# Reviewing a nanobody against an actinomycete cupin

The starting design was a 126-residue nanobody seated against the β-strands and neighbouring loops of a cupin type-2 domain-containing protein from Actinomycetes.

Target: MAGHDPLTLASTLAPFDFQTLAPFNDSAFCFFYGDKLPASDWELHPDTDELLLILRGKVTVEILTDTDSHRIPLTAGQFVIVPKGHWHRHLDVDHVVELFYTPGTTIESTAEDPRTA

Starting nanobody: QVQLQESGGGLVMTGGSLRLSCAVSGRTSSVFAMAWFRQAPGKEREFVSGMLRKLNATYSADSVKDRFTISRDKTKNTVYLQMNSLKPEDTAVYYCAAVTEPYLGRGTNPEAYDYWGQGTQVTVSS

Co-folded model of the target and the binder:
């Protein structure tokens, strides 16, 4: 077993580096580096919660409920838990390094509002 | 557990366009990243363009970034490489590659990828 240093790793990431930090249960903690990205497609994880932790830069995570939208701006040191069964996407990605843990199945949608498609 | 099949290669004139396809089968939901590499005779395999599942983030080598575009059709499990304004130096065998279990590594390094197609020849004549 070893300690991990995600902050040191985040400081050395180049575009398109692959980033598994550590295995965890049936999945892994991984890193993502996004320079300037448009709004992502919608994602939903039917069986599992998702962790999104920001190590560098900024992003807004939009999470939908049945009737509402919650836009959660995040900067370094902050995280959000995306509850299972909720559509979500990334907005305003700006030089972000994000540690993510996304176990299980992911469903995607390109619809403007995935709840009605 | 992932199988890759390239298509779309051929002979094309300088300035022309081609679209390469990479059909992905098997455990396609486990694919973390995909990339196109190319290898000209006597040269090492080099990164062309790649895509992460996360946010559909893409990255292309500087030599092609204004001419080549990687994209995917999620419903067909197919990744494309649109090649425009082709030049003779683009002549190479083009390979589709994928990885399902990411590790600390460079996505531009061929050793980061576990699954490879057989390659498709692109020849650009002057």
């Amino acid at each position: 077993m070893a300690g991990h240093d995600p902050l040191t790793l985040a400081s050395t990431l180049a575009p398109f580096d692959f980033q598994t930090l550590a295995p965890f249960n049936d999945s892994a903690f991984c890193f993502f580096y996004g320079d300037k990205l448009p709004a992502s497609d919608w994602e939903l994880h039917p069986d599992t919660d998702e962790l999104l932790l920001i190590l560098r830069g900024k992003v807004t995570v939009e999470i939908l409920t049945d009737t509402d939208s919650h836009r959660i701006p995040l900067t370094a040191g902050q995280f959000v838990i995306v509850p299972k069964g909720h559509w979500h996407r990334h907005l305003d990605v700006d030089h972000v390094v994000e540690l993510f843990y996304t176990p299980g199945t992911t469903i995607e949608s390109t619809a403007e509002d995935p709840r009605t498609a | 557990q992932v199988q890759l099949q390239e298509s779309g290669g051929g002979l094309v004139m300088t300035g022309g366009s081609l679209r390469l396809s990479c059909a992905v089968s098997g455990r396609t939901s486990s694919v973390f990243a995909m990339a196109w590499f190319r290898q000209a005779p006597g040269k090492e395999r080099e990164f062309v363009s790649g895509m992460l599942r996360k946010l559909n983030a893409t990255y292309s080598a500087d030599s092609v970034k204004d001419r080549f575009t990687i994209s995917r059709d999620k419903t067909k499990n197919t990744v494309y490489l649109q090649m425009n304004s082709l030049k003779p130096e683009d002549t190479a065998v083009y390979y589709c590659a994928a990885v399902t279990e990411p590790y600390l590594g460079r996505g531009t390094n061929p050793e980061a990828y576990d699954y490879w197609g057989q390659g498709t020849q692109v020849t650009v004549s002057s």

All structures and binding effects were computed, and none was tested experimentally. Numbering is sequential along each chain, without an antibody scheme.

All three binding loops (CDRs) converged on target Phe18. CDR2 also covered target Phe16, Phe32 and Phe100, while CDR3 made backbone hydrogen bonds along target residues 16–20. Each step modified the incumbent, the best design so far.

## Step 1: Lys54→Asn

Lys54→Asn in CDR2 was predicted to weaken binding. Lysine had lain against target Phe32 and Phe100 and formed a salt bridge with Glu98. Asparagine instead hydrogen-bonded to target Asp41 and Glu43, apparently a poor exchange for a long, charged side chain.

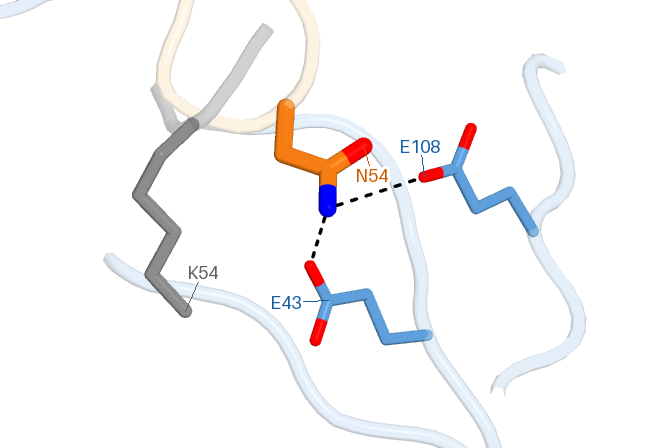
Lys54→Asn near target Glu43 and Glu108, with the old side chain overlaid in gray, the new in orange and target residues in blue. Each close-up shows one of several predicted models, with close polar atoms joined by dashes; only those that persist from model to model count as bonds in the text.

## Step 2: Leu55→Met, Val99→Thr, Tyr103→Leu

Together, Leu55→Met in CDR2 and Val99→Thr and Tyr103→Leu in CDR3 were predicted to impair binding. Methionine kept leucine's contacts with target Phe32, Ser40 and His90 but lost Leu37, while the more polar threonine lost valine's contact with Phe18. These losses may have outweighed Leu103's new backbone hydrogen bond to target Thr20.

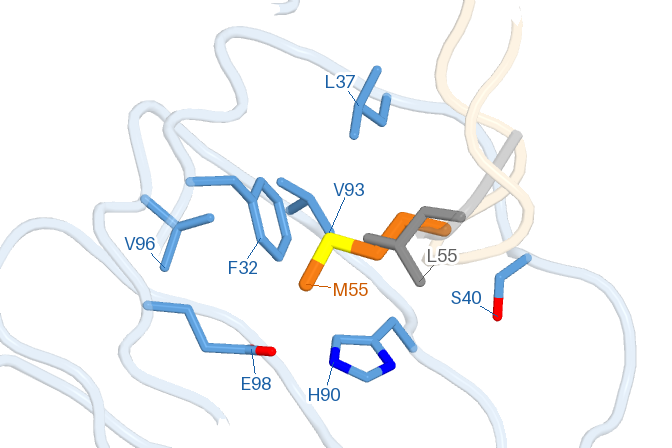
Leu55→Met among target Phe32, Leu37, Ser40 and His90.

## Step 3: Met51→Tyr, Ala57→Tyr, Gly107→Ile

Combining Met51→Tyr and Ala57→Tyr in CDR2 with Gly107→Ile in CDR3 was predicted to destabilize the complex. Tyr57 reached more of the target than alanine had, but Tyr51 found no lasting partner and Ile107 lost glycine's backbone hydrogen bond to target Phe16. The nanobody shifted, perhaps to accommodate the added bulk.

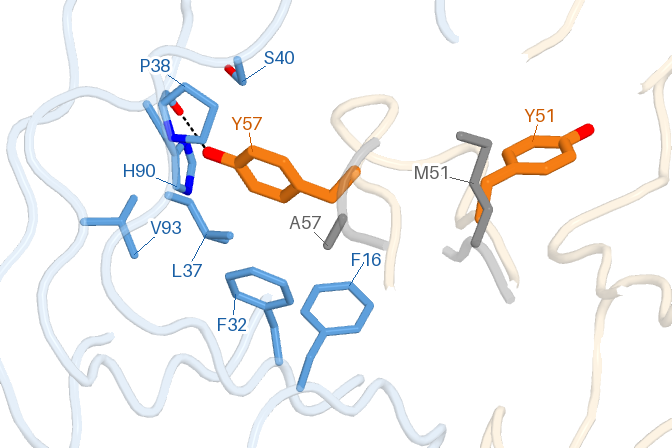
Ala57→Tyr and Met51→Tyr with target Phe16, Phe32, Leu37 and Pro38.

## Step 4: Gly105→Glu

Gly105→Glu in CDR3 left predicted binding essentially unchanged and was not kept. Glycine's backbone hydrogen bond to target Phe18 disappeared, and glutamate only grazed Phe18 and Gln19. The contacts did not explain why this loss was tolerated.

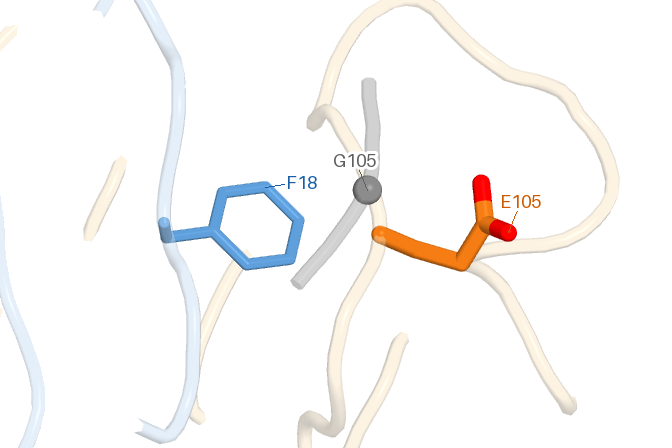
Gly105→Glu beside target Phe18.

## Step 5: Tyr113→Val

With Tyr113→Val in CDR3, binding was predicted to weaken. Tyrosine had rested against target Phe18, which valine seemed too short to reach. The binder's neighbouring Ala112 also lost contact with that ring.

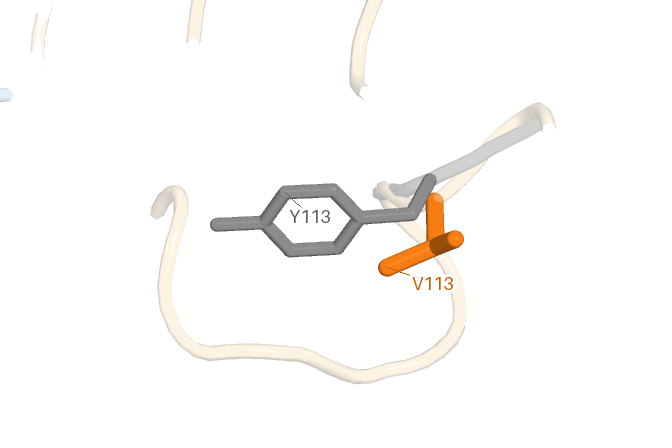
Tyr113→Val, with the old binder laid onto the new pose.

## Step 6: Tyr113→Asp

Tyr113→Asp was predicted to impair binding. No reliable pose emerged, so aspartate's contacts were unknown, though a small, charged group would plausibly suit target Phe18 less well than tyrosine's ring.

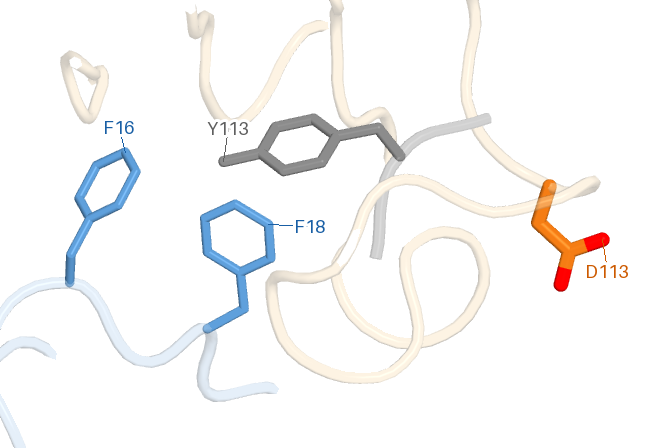
Tyr113→Asp laid onto the incumbent's pose, with target Phe16 and Phe18.

## Step 7: Leu52→Phe, Leu55→Gly, Ala57→His

The CDR2 changes Leu52→Phe, Leu55→Gly and Ala57→His were jointly predicted to destabilize the complex. All three positions lost contact with target Phe32, as did binder Lys54, whose salt bridge also broke. Gly55 gained a backbone hydrogen bond to target Glu108 but had no side chain to replace leucine's packing. Uncovering this hydrophobic patch probably mattered, although no single change could be blamed.

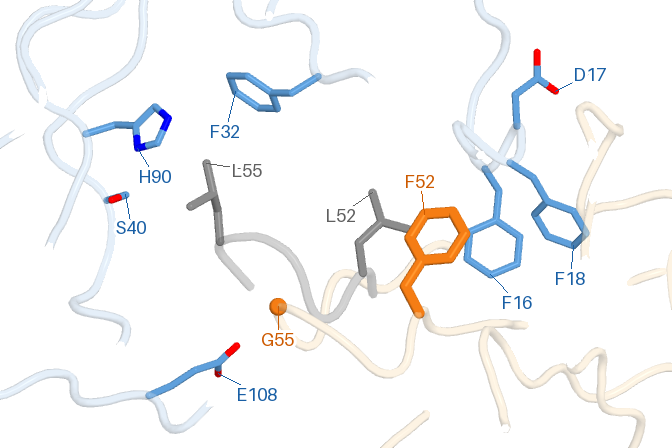
Leu52→Phe and Leu55→Gly with target Phe16, Phe18, Phe32 and Glu108.

## Step 8: Tyr103→His

Tyr103→His made no appreciable difference to predicted binding. Either ring merely brushed target Phe18, Gln19 and Thr20, suggesting that neither contributed much. The starting design remained the incumbent.

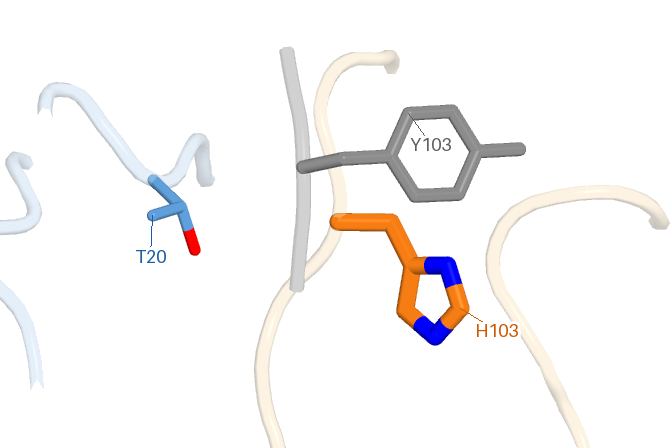
Tyr103→His beside target Thr20.

## Step 9: Leu55→Val, Tyr103→Lys, Ala112→Pro

Leu55→Val, Tyr103→Lys and Ala112→Pro were together predicted to improve binding. The smaller, still hydrophobic valine retained target Phe32, Leu37 and His90, and Lys103 gained a backbone hydrogen bond to target Thr20. Pro112 gave up alanine's contact with target Phe18. Elsewhere, binder Arg53 settled against target Thr106 and Glu108, while binder Lys54 lost its salt bridge. The gain could not be assigned to one change, and all three were carried forward.

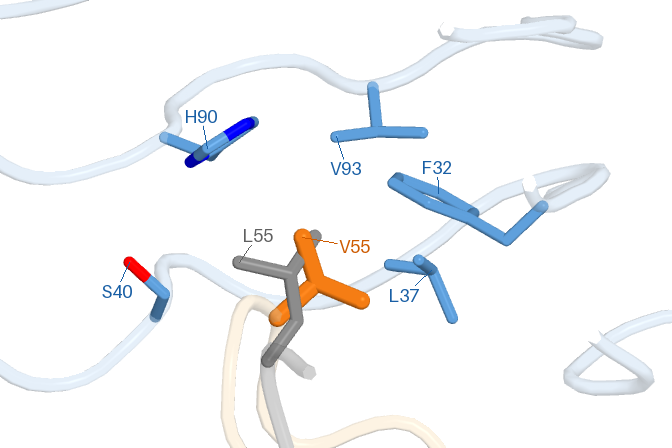
Leu55→Val among target Phe32, Leu37, Ser40 and His90.

## Step 10: Leu52→Phe

On its own, Leu52→Phe was predicted to strengthen binding, and it joined the incumbent. Leucine had by then touched only target Phe16 and Phe32; phenylalanine added Phe18 and Phe100. Its larger ring probably filled this aromatic cluster better. The contrast with step 7 suggested that the benefit depended on the surrounding binder residues.

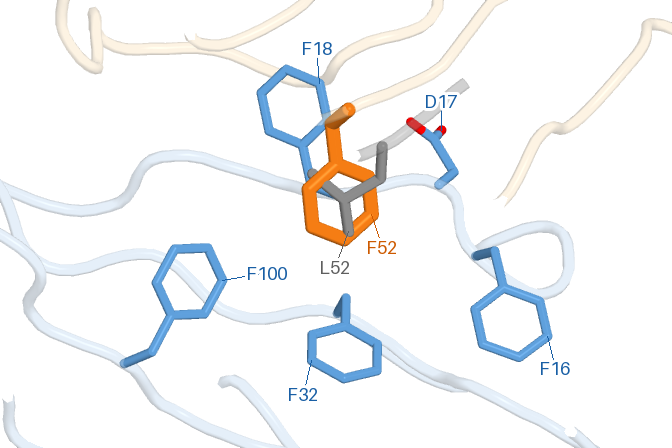
Leu52→Phe amid target Phe16, Phe18, Phe32 and Phe100.

## Step 11: Val55→Asn

Val55→Asn was predicted to weaken binding sharply. In the incumbent, valine nestled against target Phe16, Phe32 and His90. Asparagine kept only Phe32, and binder Phe52 lost its own contact with that ring. A polar amide seemed ill suited to this largely nonpolar site.

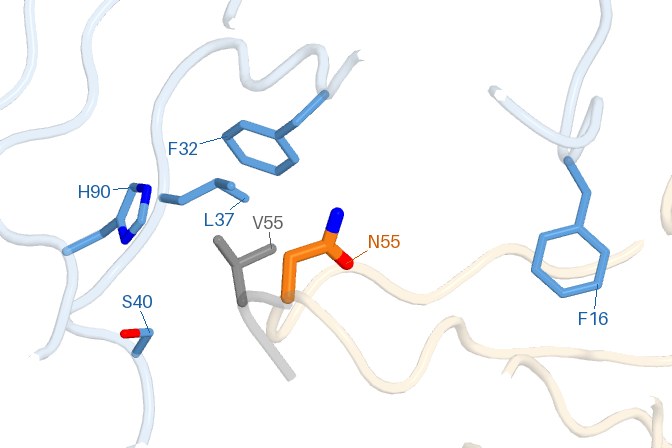
Val55→Asn near target Phe16, Phe32 and His90.

## Step 12: Arg106→Tyr

Arg106→Tyr in CDR3 was predicted to destabilize the complex severely. Arginine had hydrogen-bonded to target Thr12, including its backbone, and to Gln19. Tyrosine lay against target Leu13, Asp17 and Gln19 but made none of those bonds, probably because it lacked arginine's flexibility and multiple donors.

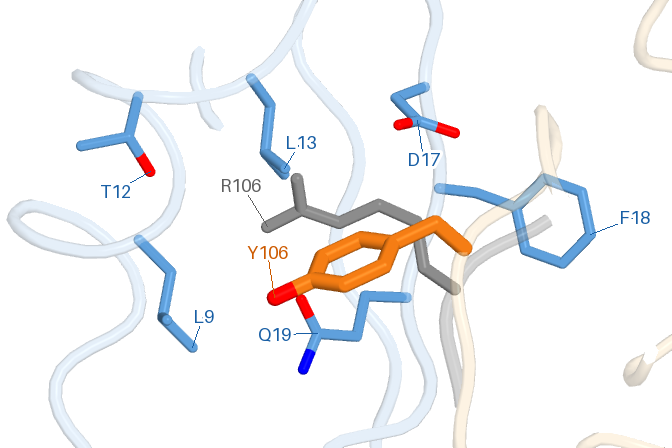
Arg106→Tyr with target Thr12, Leu13, Asp17 and Gln19.

## Step 13: Val55→His, Tyr59→Arg, Lys103→Asn

As a set, Val55→His, Tyr59→Arg and Lys103→Asn were predicted to impair binding greatly. His55 exchanged target Phe16 for Leu37. Arg59 in CDR2 kept target Phe16 and gained Ala14, but lost tyrosine's contacts with Asp17 and Phe18. Because Asn103 preserved the backbone hydrogen bond to target Thr20, the more polar CDR2 was the likelier cause, though this was not isolated.

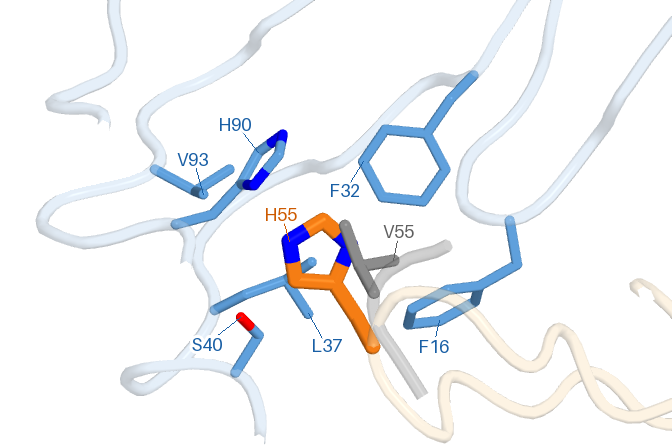
Val55→His among target Phe16, Phe32, Leu37 and His90.

## Step 14: Ser29→Leu, Lys103→Arg, Pro112→Ser

After Ser29→Leu in CDR1 with Lys103→Arg and Pro112→Ser in CDR3, predicted binding was far weaker. Previously, Ser29 had skimmed target Thr106, Lys103 had bonded through its backbone to target Thr20, and Pro112 had made no consistent contact. The variant could not be placed with confidence, so contacts offered no explanation.

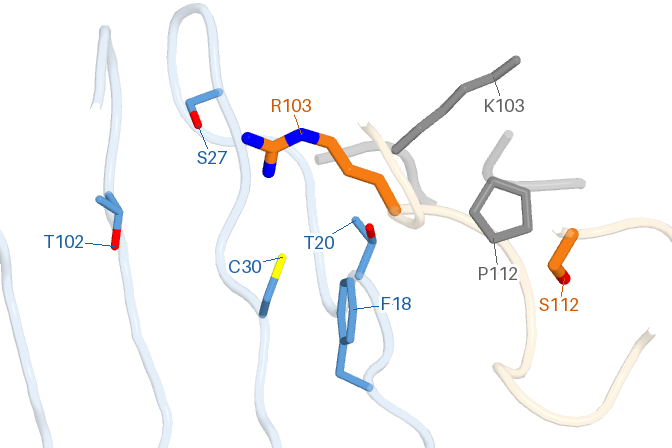
Lys103→Arg and Pro112→Ser with target Phe18, Thr20, Ser27 and Cys30.

## Step 15: Ala57→Tyr

Made alone, Ala57→Tyr was predicted to destabilize the complex markedly. Tyrosine, like alanine, touched only target Phe16. Despite some gains elsewhere, binder Phe52 lost target Phe32, binder Phe32 lost target Phe100, and binder Ala33 lost target Phe18. The added bulk may have disturbed the fit around the aromatic cluster.

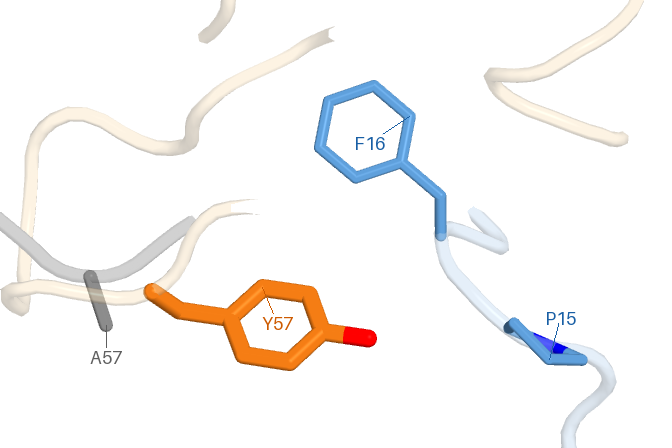
Ala57→Tyr beside target Pro15 and Phe16.

## The final design

The best design was the incumbent from step 10, carrying Leu52→Phe, Leu55→Val, Tyr103→Lys and Ala112→Pro. Together these changes were predicted to strengthen binding greatly over the start, and the interface was modelled with confidence.

Final nanobody: QVQLQESGGGLVMTGGSLRLSCAVSGRTSSVFAMAWFRQAPGKEREFVSGMFRKVNATYSADSVKDRFTISRDKTKNTVYLQMNSLKPEDTAVYYCAAVTEPKLGRGTNPEPYDYWGQGTQVTVSS

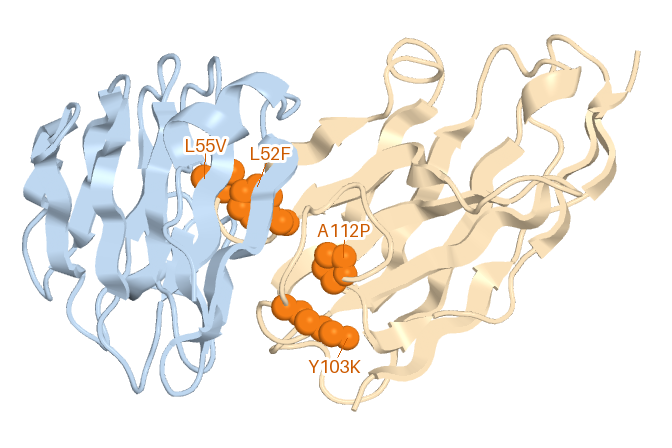
The final complex, with the target pale blue, the binder pale orange and side chains that differ from the start as orange spheres.

## What this target wanted

The predictions favored close hydrophobic packing over target Phe16, Phe18, Phe32 and Phe100. On the binder, that meant an aromatic ring at 52, a compact nonpolar side chain at 55 and a small one at 57, supported by Phe32, Ala33 and Tyr59.

Around this core, they favored long, basic side chains at binder positions 54 and 106. In the final model, Lys54 formed salt bridges with target Glu43 and Glu50, and Arg106 hydrogen-bonded to target Thr12 and Gln19. Framework Arg72 and Lys74 paired with target Glu108, while the backbone of binder residues 103, 105 and 107 held the target strand from Asp17 to Thr20.

The predictions disfavored a polar residue at 55, bulk at 57, asparagine at 54 and tyrosine at 106. In the starting design they also disfavored smaller replacements for binder Tyr113, although it was not among the final contacts.